# Designing a nanobody against putative redox-active disulfide protein 2

The target was putative redox-active disulfide protein 2 from Oscillospiraceae, and the sequence used may represent one domain of it.

Target sequence: MALFGFGKKNGEEKPACTCSCGCGCEPSAVPSDLGPITKVRVLGSGCKNCHTLLESTQEAVRTLDLPVQVEYVTDMQEIMASGAMMMPALEINGRIASGGRVLKASQVVKLLEDWGR

Its binding site was rich in methionine, a flexible, hydrophobic residue. M76, Q77 and M80 lay in helical structure, G99 in a strand, and S45, G83, M85, M86, M87, G100 and R101 in loops. The binder was a 121-residue nanobody, numbered sequentially along its chain.

Starting design: QVQLQESGGGLVQPGGSLRLSCAASGRVTGILAASWFRQAPGKEREFVAVAYKSGGRIFYADSVQGRFTVSRDDAKNTVYLQMNSLKPEDTAVYYCAIAQRNEYGEPENYWGQGTQVTVSA

Backbone model:
């Protein structure tokens, strides 16, 4: 029984990983998710912490001069479908990069810089 | 590290009620979010309900709002889903899921194995 990826010790589809075992049996490698940043979303139900993460993320995107707009998603069906259980969450290229934490802009910059490595 | 076991599923007539339970065992250090998802045959898993520890916030899918009630008993590490006014469309495997912090302090999700609920005349 192969387990895989982070957060997928017994689950799967959500990340990560995938695919040797049913849900996750293999590994599809996933290169495109780890390529250039093309989509950044902040997921949250509109609370103060959710707005704070949005502001930090907008500032980080500006600091790195990334050609993306930060989307703010507040619909719970869409949030939970993304795999984010803890809000606020930060999603990069369709993958959850942080959940349940309010990050400062410098922390978001580091996540964005490390993306794809 | 954490195991979740759902129970309480079964066959019920339309309009009936069931109460699902989900017991968390193993290294349970604090359930930050307790949730239910369901998956009908041939469909993708969908959100049903979530109860957060902080602030006591609770959210439901529109399709179950007013009929289902999620609750949690943190002293017993158990999550419940009371399902009333059941419809054939509620037929699915129901999965419990929780989030808690792992050894690095990051939220990590854990999933149960599912319990079948069948609503049929």
């Amino acid at each position: 029984m192969a387990l895989f990826g982070f957060g997928k010790k017994n689950g799967e589809e959500k990340p990560a990983c995938t695919c040797s075992c049913g849900c996750g049996c293999e590994p599809s490698a996933v290169p495109s998710d780890l390529g250039p940043i093309t989509k950044v979303r902040v997921l949250g139900s509109g609370c103060k912490n959710c707005h704070t993460l949005l502001e930090s993320t907008q500032e980080a995107v500006r600091t790195l001069d990334l050609p993306v707009q930060v989307e703010y998603v507040t619909d719970m069906q869409e949030i939970m479908a993304s795999g984010a259980m803890m809000m606020p969450a930060l999603e990069i290229n369709g993958r959850i990069a942080s959940g349940g934490r309010v990050l400062k802009a410098s922390q978001v910059v580091k996540l964005l810089e490390d993306w794809g490595r | 590290q954490v195991q979740l076991q759902e129970s309480g599923g079964g066959l019920v007539q339309p309009g009936g009620s069931l109460r699902l339970s989900c017991a968390a065992s193993g290294r349970v250090t604090g359930i930050l979010a307790a949730s239910w998802f369901r998956q009908a045959p041939g469909k993708e898993r969908e959100f049903v309900a979530v109860a957060y520890k902080s602030g006591g916030r609770i959210f439901y899918a529109d399709s179950v709002q007013g009929r289902f009630t999620v609750s949690r008993d943190d002293a017993k590490n158990t999550v419940y889903l009371q399902m009333n006014s059941l419809k054939p469309e509620d037929t699915a495997v129901y999965y419990c899921a929780i989030a808690q912090r792992n050894e690095y302090g990051e939220p990590e999700n854990y999933w149960g194995q599912g319990t079948q609920v069948t609503v049929s005349a």

The binder's framework residues F37 and F47 rested on target M80, while its three binding loops, CDR1 to CDR3, covered M85 to M87 and reached S45, M76 and R101. All structures and binding changes described here were computed, and none was measured experimentally.

## Variant 1: N109R

N109R made the starting design a much poorer predicted binder. In CDR3, the compact, neutral asparagine had packed against target M85. A long, charged arginine may have been hard to accommodate there, but the complex could not be modelled reliably enough to tell.

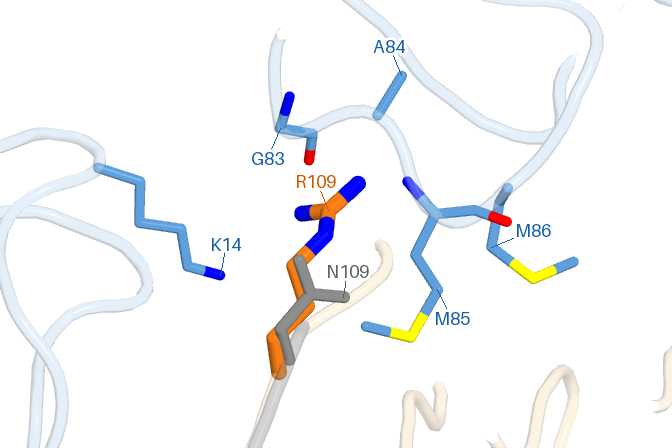
Binder N109R, overlaid on the earlier pose near target G83, M85 and M86, with the old side chain gray, the new one orange and target residues blue. These views use one predicted model apiece and draw its polar contacts as dashes; the text follows the consensus of the predictions, so the two can differ.

## Variant 2: Y52R and N109Y

With Y52R and N109Y together, the modelled interface deteriorated sharply. Y52 in CDR2 had hydrogen-bonded to the backbone of target M85 and lain against M87. The pair replaced that aromatic ring with a charge and put a bulky ring at 109, beside M85. No dependable pose emerged, and either mutation could have been responsible.

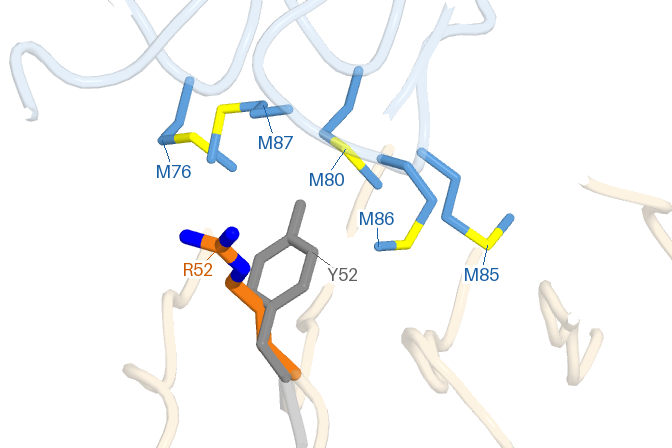
Binder Y52R, overlaid on the earlier pose near target M85, M86 and M87.

## Variant 3: S35D and E106A

Combining S35D with E106A gave a far poorer predicted binder. S35 in CDR1 had grazed target M85, and E106 in CDR3 had formed a salt bridge with target R101. Placing a charge beside methionine and removing an ion pair were both plausible costs, which the uncertain structure could not separate.

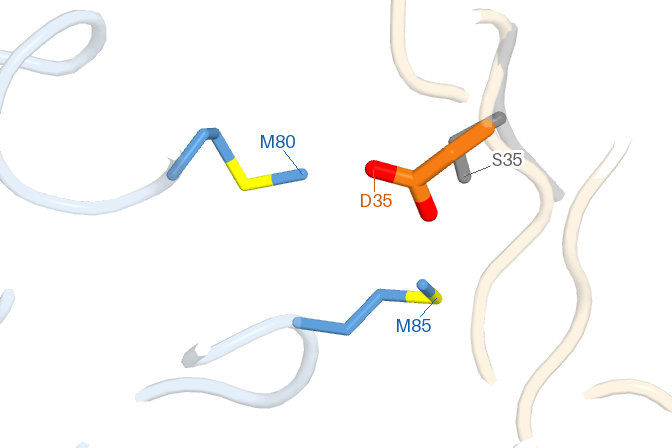
Binder S35D, overlaid on the earlier pose near target M80 and M85.

## Variant 4: V50I

The modelled interface improved with V50I. Valine in CDR2 had only just reached target M76 and M80, whereas isoleucine, one carbon larger, packed against M80 and M85. It probably filled the space between these methionines more fully. As the pose shifted, binder F37 met target G83, and Y52 traded packing on M87 for packing on M85. This variant became the running best.

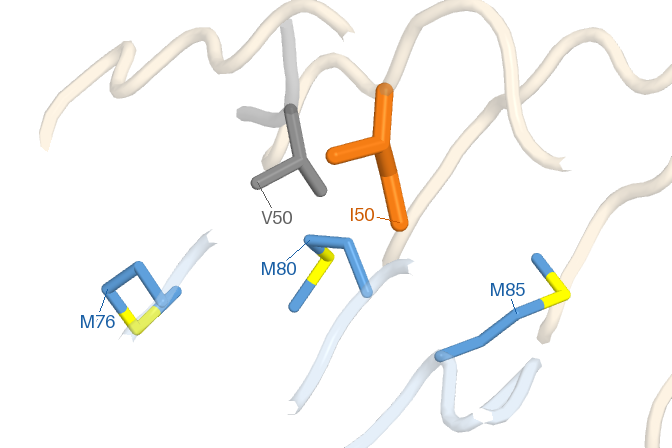
Binder V50I with target M76, M80 and M85.

## Variant 5: N109M

Added to the V50I design, N109M produced a much poorer predicted binder, with no trustworthy pose. Methionine might seem a natural partner for target M85, but hydrophobicity evidently could not replace whatever the asparagine's size and polar amide supplied.

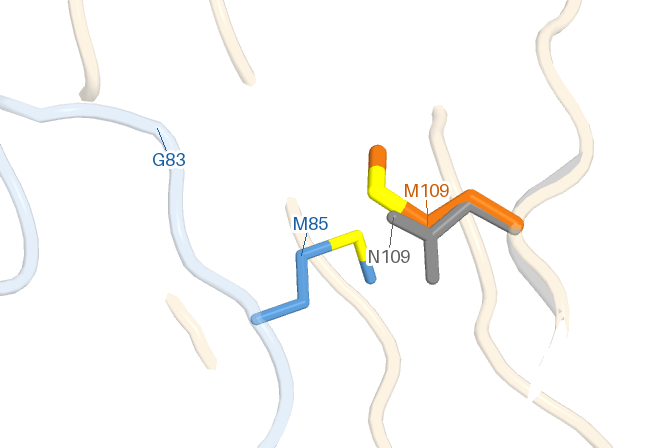
Binder N109M, overlaid on the earlier pose near target G83 and M85.

## Variant 6: N109G

N109G caused a large deterioration in the modelled interface and left the binder's placement uncertain. Glycine removed the side chain that had touched target M85 and may have loosened CDR3. Excess bulk alone therefore could not explain this position's sensitivity.

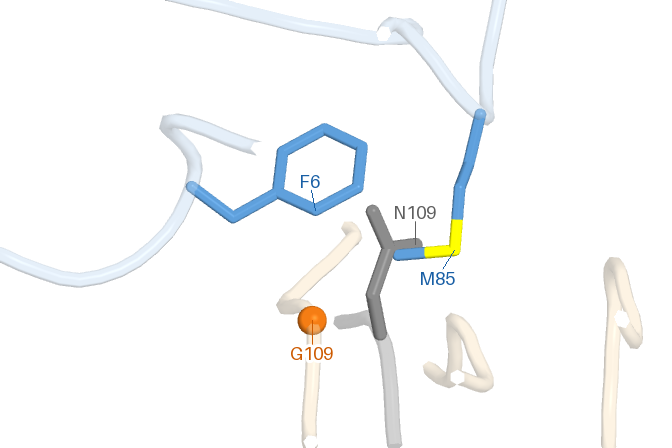
Binder N109G with target F6 and M85.

## Variant 7: E103Y

E103Y left predicted binding essentially unchanged. Neither glutamate nor tyrosine at this CDR3 position made a lasting contact with the target, which probably explains why such different side chains were interchangeable. The mutation was not retained at this stage.

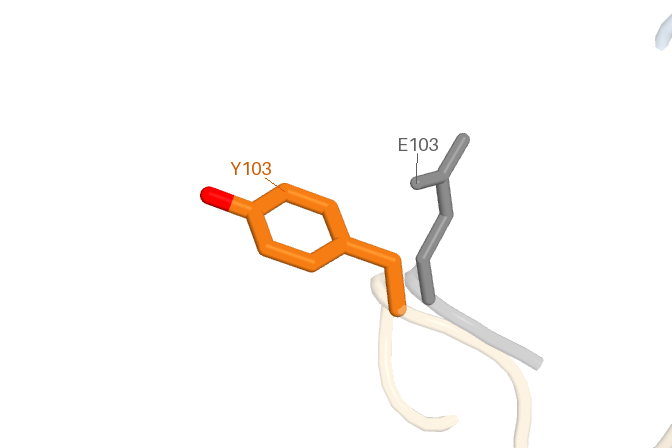
Binder E103Y, with no target residue near enough to draw.

## Variant 8: L32S

L32S yielded a better predicted binder. Both leucine and the smaller, polar serine packed against target M86 from CDR1, so the local contact did not explain the gain. The smaller residue may have let the binder settle differently against the helix: F37 moved from target G83 to M80, while F47 gained packing on M76 and a backbone hydrogen bond to Q77. Binder Y60 lost its own backbone bond to Q77, and E106 its packing on target R101. The running best now carried V50I and L32S.

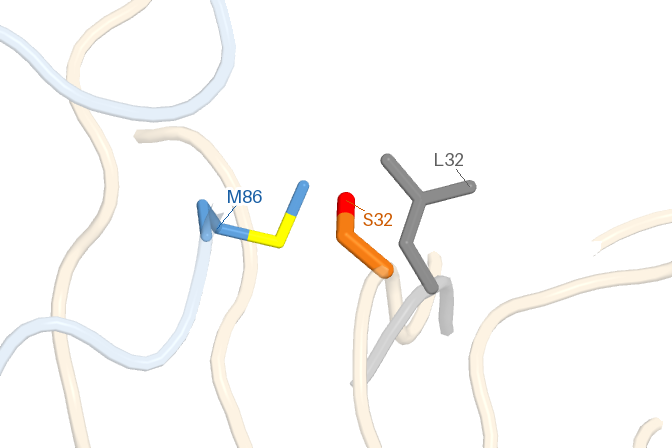
Binder L32S with target M86.

## Variant 9: E103Y and E106D

The modelled interface deteriorated greatly when E103Y was paired with E106D. Position 103 remained clear of the target. D106 formed a salt bridge with target R101, which E106 had only brushed in the running best. However, the pose shifted, undoing the contacts of binder F37 with M80 and of F47 with M76 and Q77. Because E103Y had been neutral earlier, the shorter acid was the likelier cause.

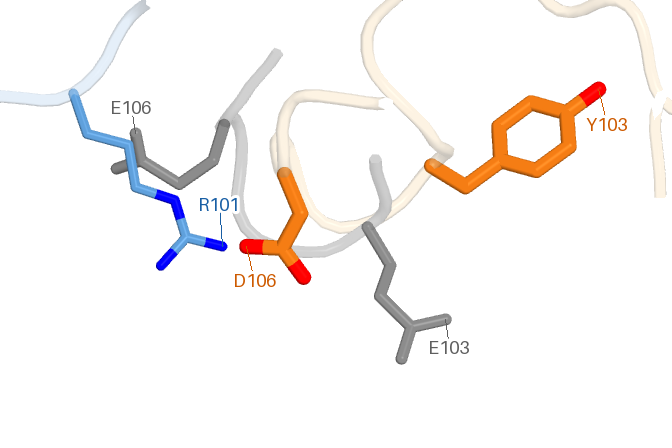
Binder E106D and E103Y with target R101, the old binder overlaid on the new pose.

## Variant 10: A99E and P107V

A99E with P107V made a far poorer predicted binder. In CDR3, A99 had fitted against target M85 and M86, and P107 against M86 and G99. Glutamate brought charge and bulk to a hydrophobic contact, while valine removed proline's restraint on the loop. Without a credible pose or separate tests, neither could be singled out.

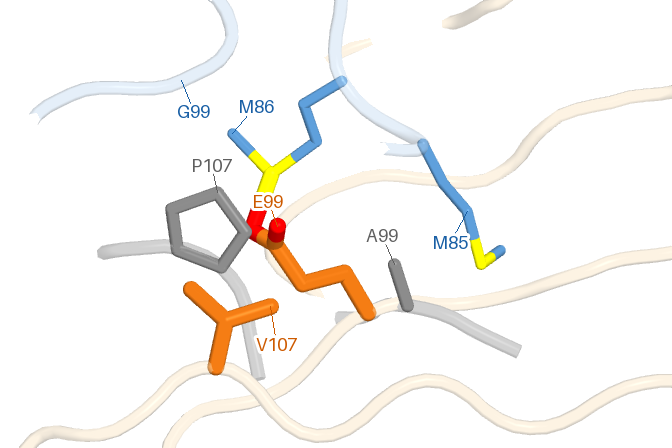
Binder A99E and P107V with target M85, M86 and G99.

## Variant 11: N109S

After N109S, the modelled interface deteriorated severely. In the running best, N109 both packed against target M85 and hydrogen-bonded to the backbone of G83. Serine made only glancing contact with C21 and M85, and the shifted binder lost the packing of S32 on M86, F37 on M80 and F47 on M76. Taken with the other replacements, this suggested that the position needed asparagine's particular reach and hydrogen-bonding geometry.

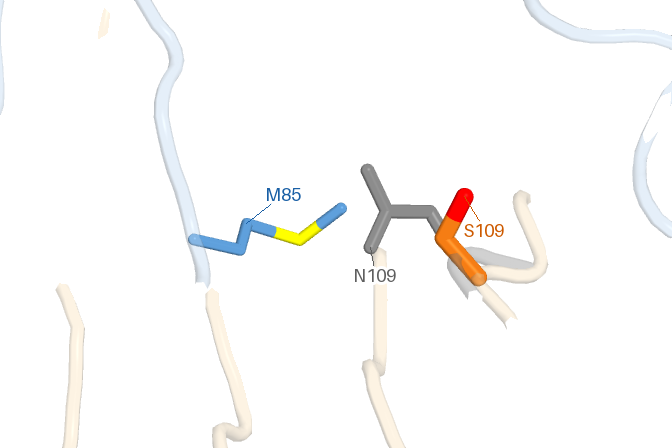
Binder N109S with target M85, the old binder overlaid on the new pose.

## Variant 12: S35R

S35R was a much poorer predicted binder, for which no reliable complex was obtained. Serine had sat just within reach of target M85. Arginine probably demanded too much room and placed a charge against a hydrophobic surface.

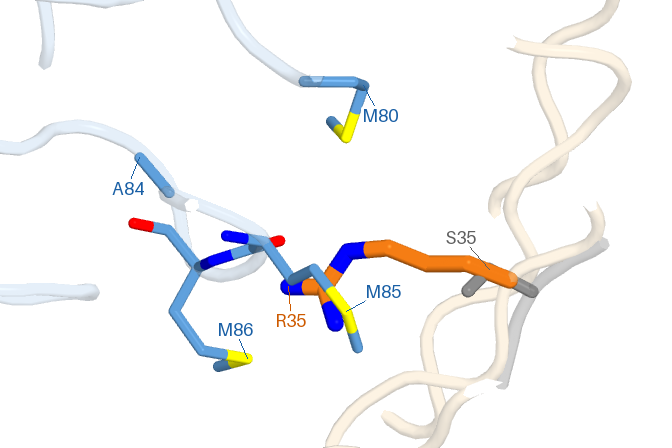
Binder S35R, overlaid on the earlier pose near target M80, M85 and M86.

## Variant 13: E106D

On its own, E106D made the modelled interface deteriorate drastically, showing that it sufficed for a loss like that in variant 9. Aspartate again turned a marginal contact with target R101 into a salt bridge, but the binder adopted a different pose. Reaching the arginine with a shorter side chain may have cost a better fit elsewhere.

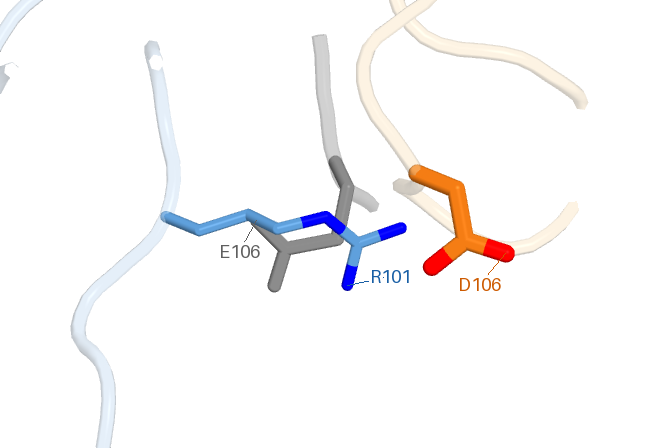
Binder E106D with target R101, the old binder overlaid on the new pose.

## Variant 14: R57M

R57M gave a far poorer predicted binder and no convincing pose. This CDR2 arginine had hydrogen-bonded to target S45 in the starting design but made only slight contact in the running best. So small a contact did not explain so large a loss.

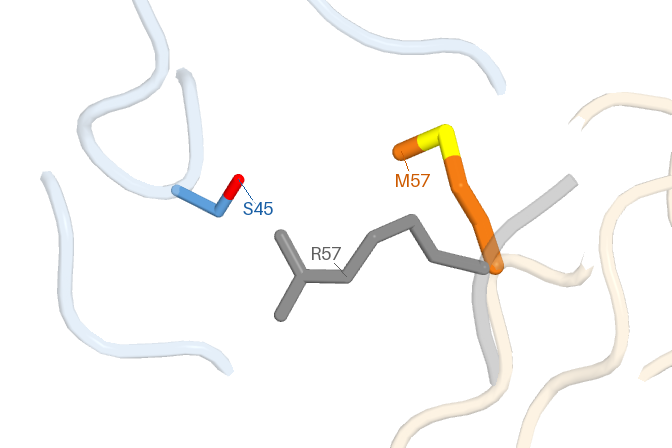
Binder R57M, overlaid on the earlier pose near target S45.

## Variant 15: R57E and E103Y

Together, R57E and E103Y improved the modelled interface. The pose shifted, yet E57 merely skimmed target S45, as arginine had, and Y103 made no persistent contact. These contacts left the gain unexplained. Since both charges worked at 57 and methionine did not, the position may prefer a polar residue. The earlier neutrality of E103Y pointed toward R57E, but that mutation was never tested alone. Both joined the running best.

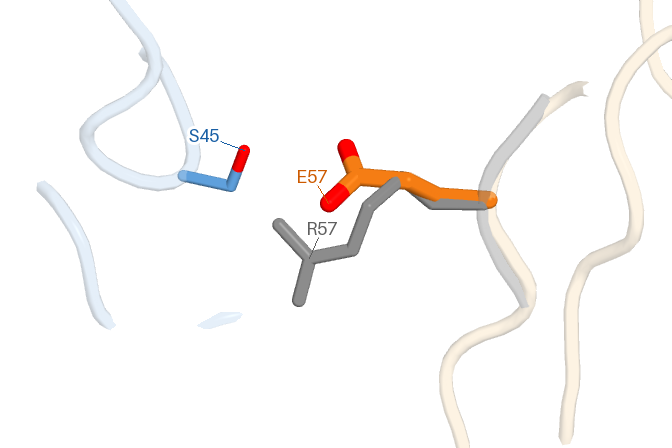
Binder R57E with target S45, the old binder overlaid on the new pose.

## Variant 16: S35M

S35M was a poorer predicted binder than the running best. Methionine packed against target M80 and M85, where serine had scarcely touched M85, but binder F37 lost its contact with M80. The shifted complex also gained contacts with L3 and N10 near the target's N-terminus. The larger side chain may have displaced useful packing, consistent with a need for a small residue here.

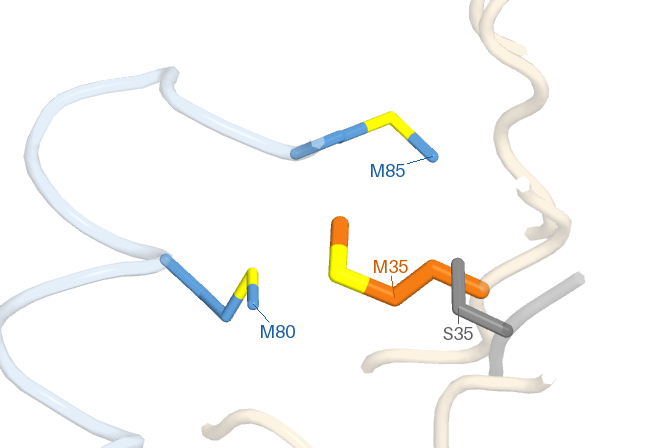
Binder S35M with target M80 and M85.

## The final design

The overall best was variant 15, carrying L32S, V50I, R57E and E103Y. It was a far better predicted binder than the starting design, and its interface was modelled with confidence.

Final design: QVQLQESGGGLVQPGGSLRLSCAASGRVTGISAASWFRQAPGKEREFVAIAYKSGGEIFYADSVQGRFTVSRDDAKNTVYLQMNSLKPEDTAVYYCAIAQRNYYGEPENYWGQGTQVTVSA

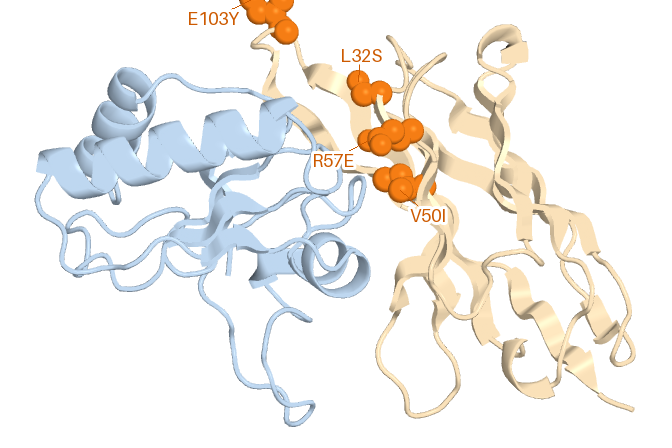
The final complex, with the target pale blue, the binder pale orange and side chains that differ from the start shown as orange spheres.

## What the predictions favor

The predictions favored a close, largely hydrophobic fit around the target's methionines. Binder F37, F47 and I50 covered M80, with F47 also reaching M76 and Q77. Aromatic Y52 and F59 lay against M87, and F59 extended to S45 and M76. I50 and the small A97 and A99 fitted against M85, while S32, Y52, A99 and P107 surrounded M86. Isoleucine was preferred to valine at 50, and serine to leucine at 32.

Polar groups complemented this packing. Y52 hydrogen-bonded to the backbone of target M85, and N109, for which no tested replacement worked, to that of G83. Binder R101 bonded to the backbones of target G99 and G100 despite lying near the like-charged target R101, which formed a salt bridge with binder E106. Position 57 appeared to suit a charged side chain, while 103 tolerated glutamate or tyrosine.

The predictions argued against replacing N109, enlarging S35, shortening E106 or putting methionine at 57. More tentatively, they disfavored new charges against the methionine patch. An added contact or salt bridge was no guarantee of better predicted binding when the rest of the interface moved with it.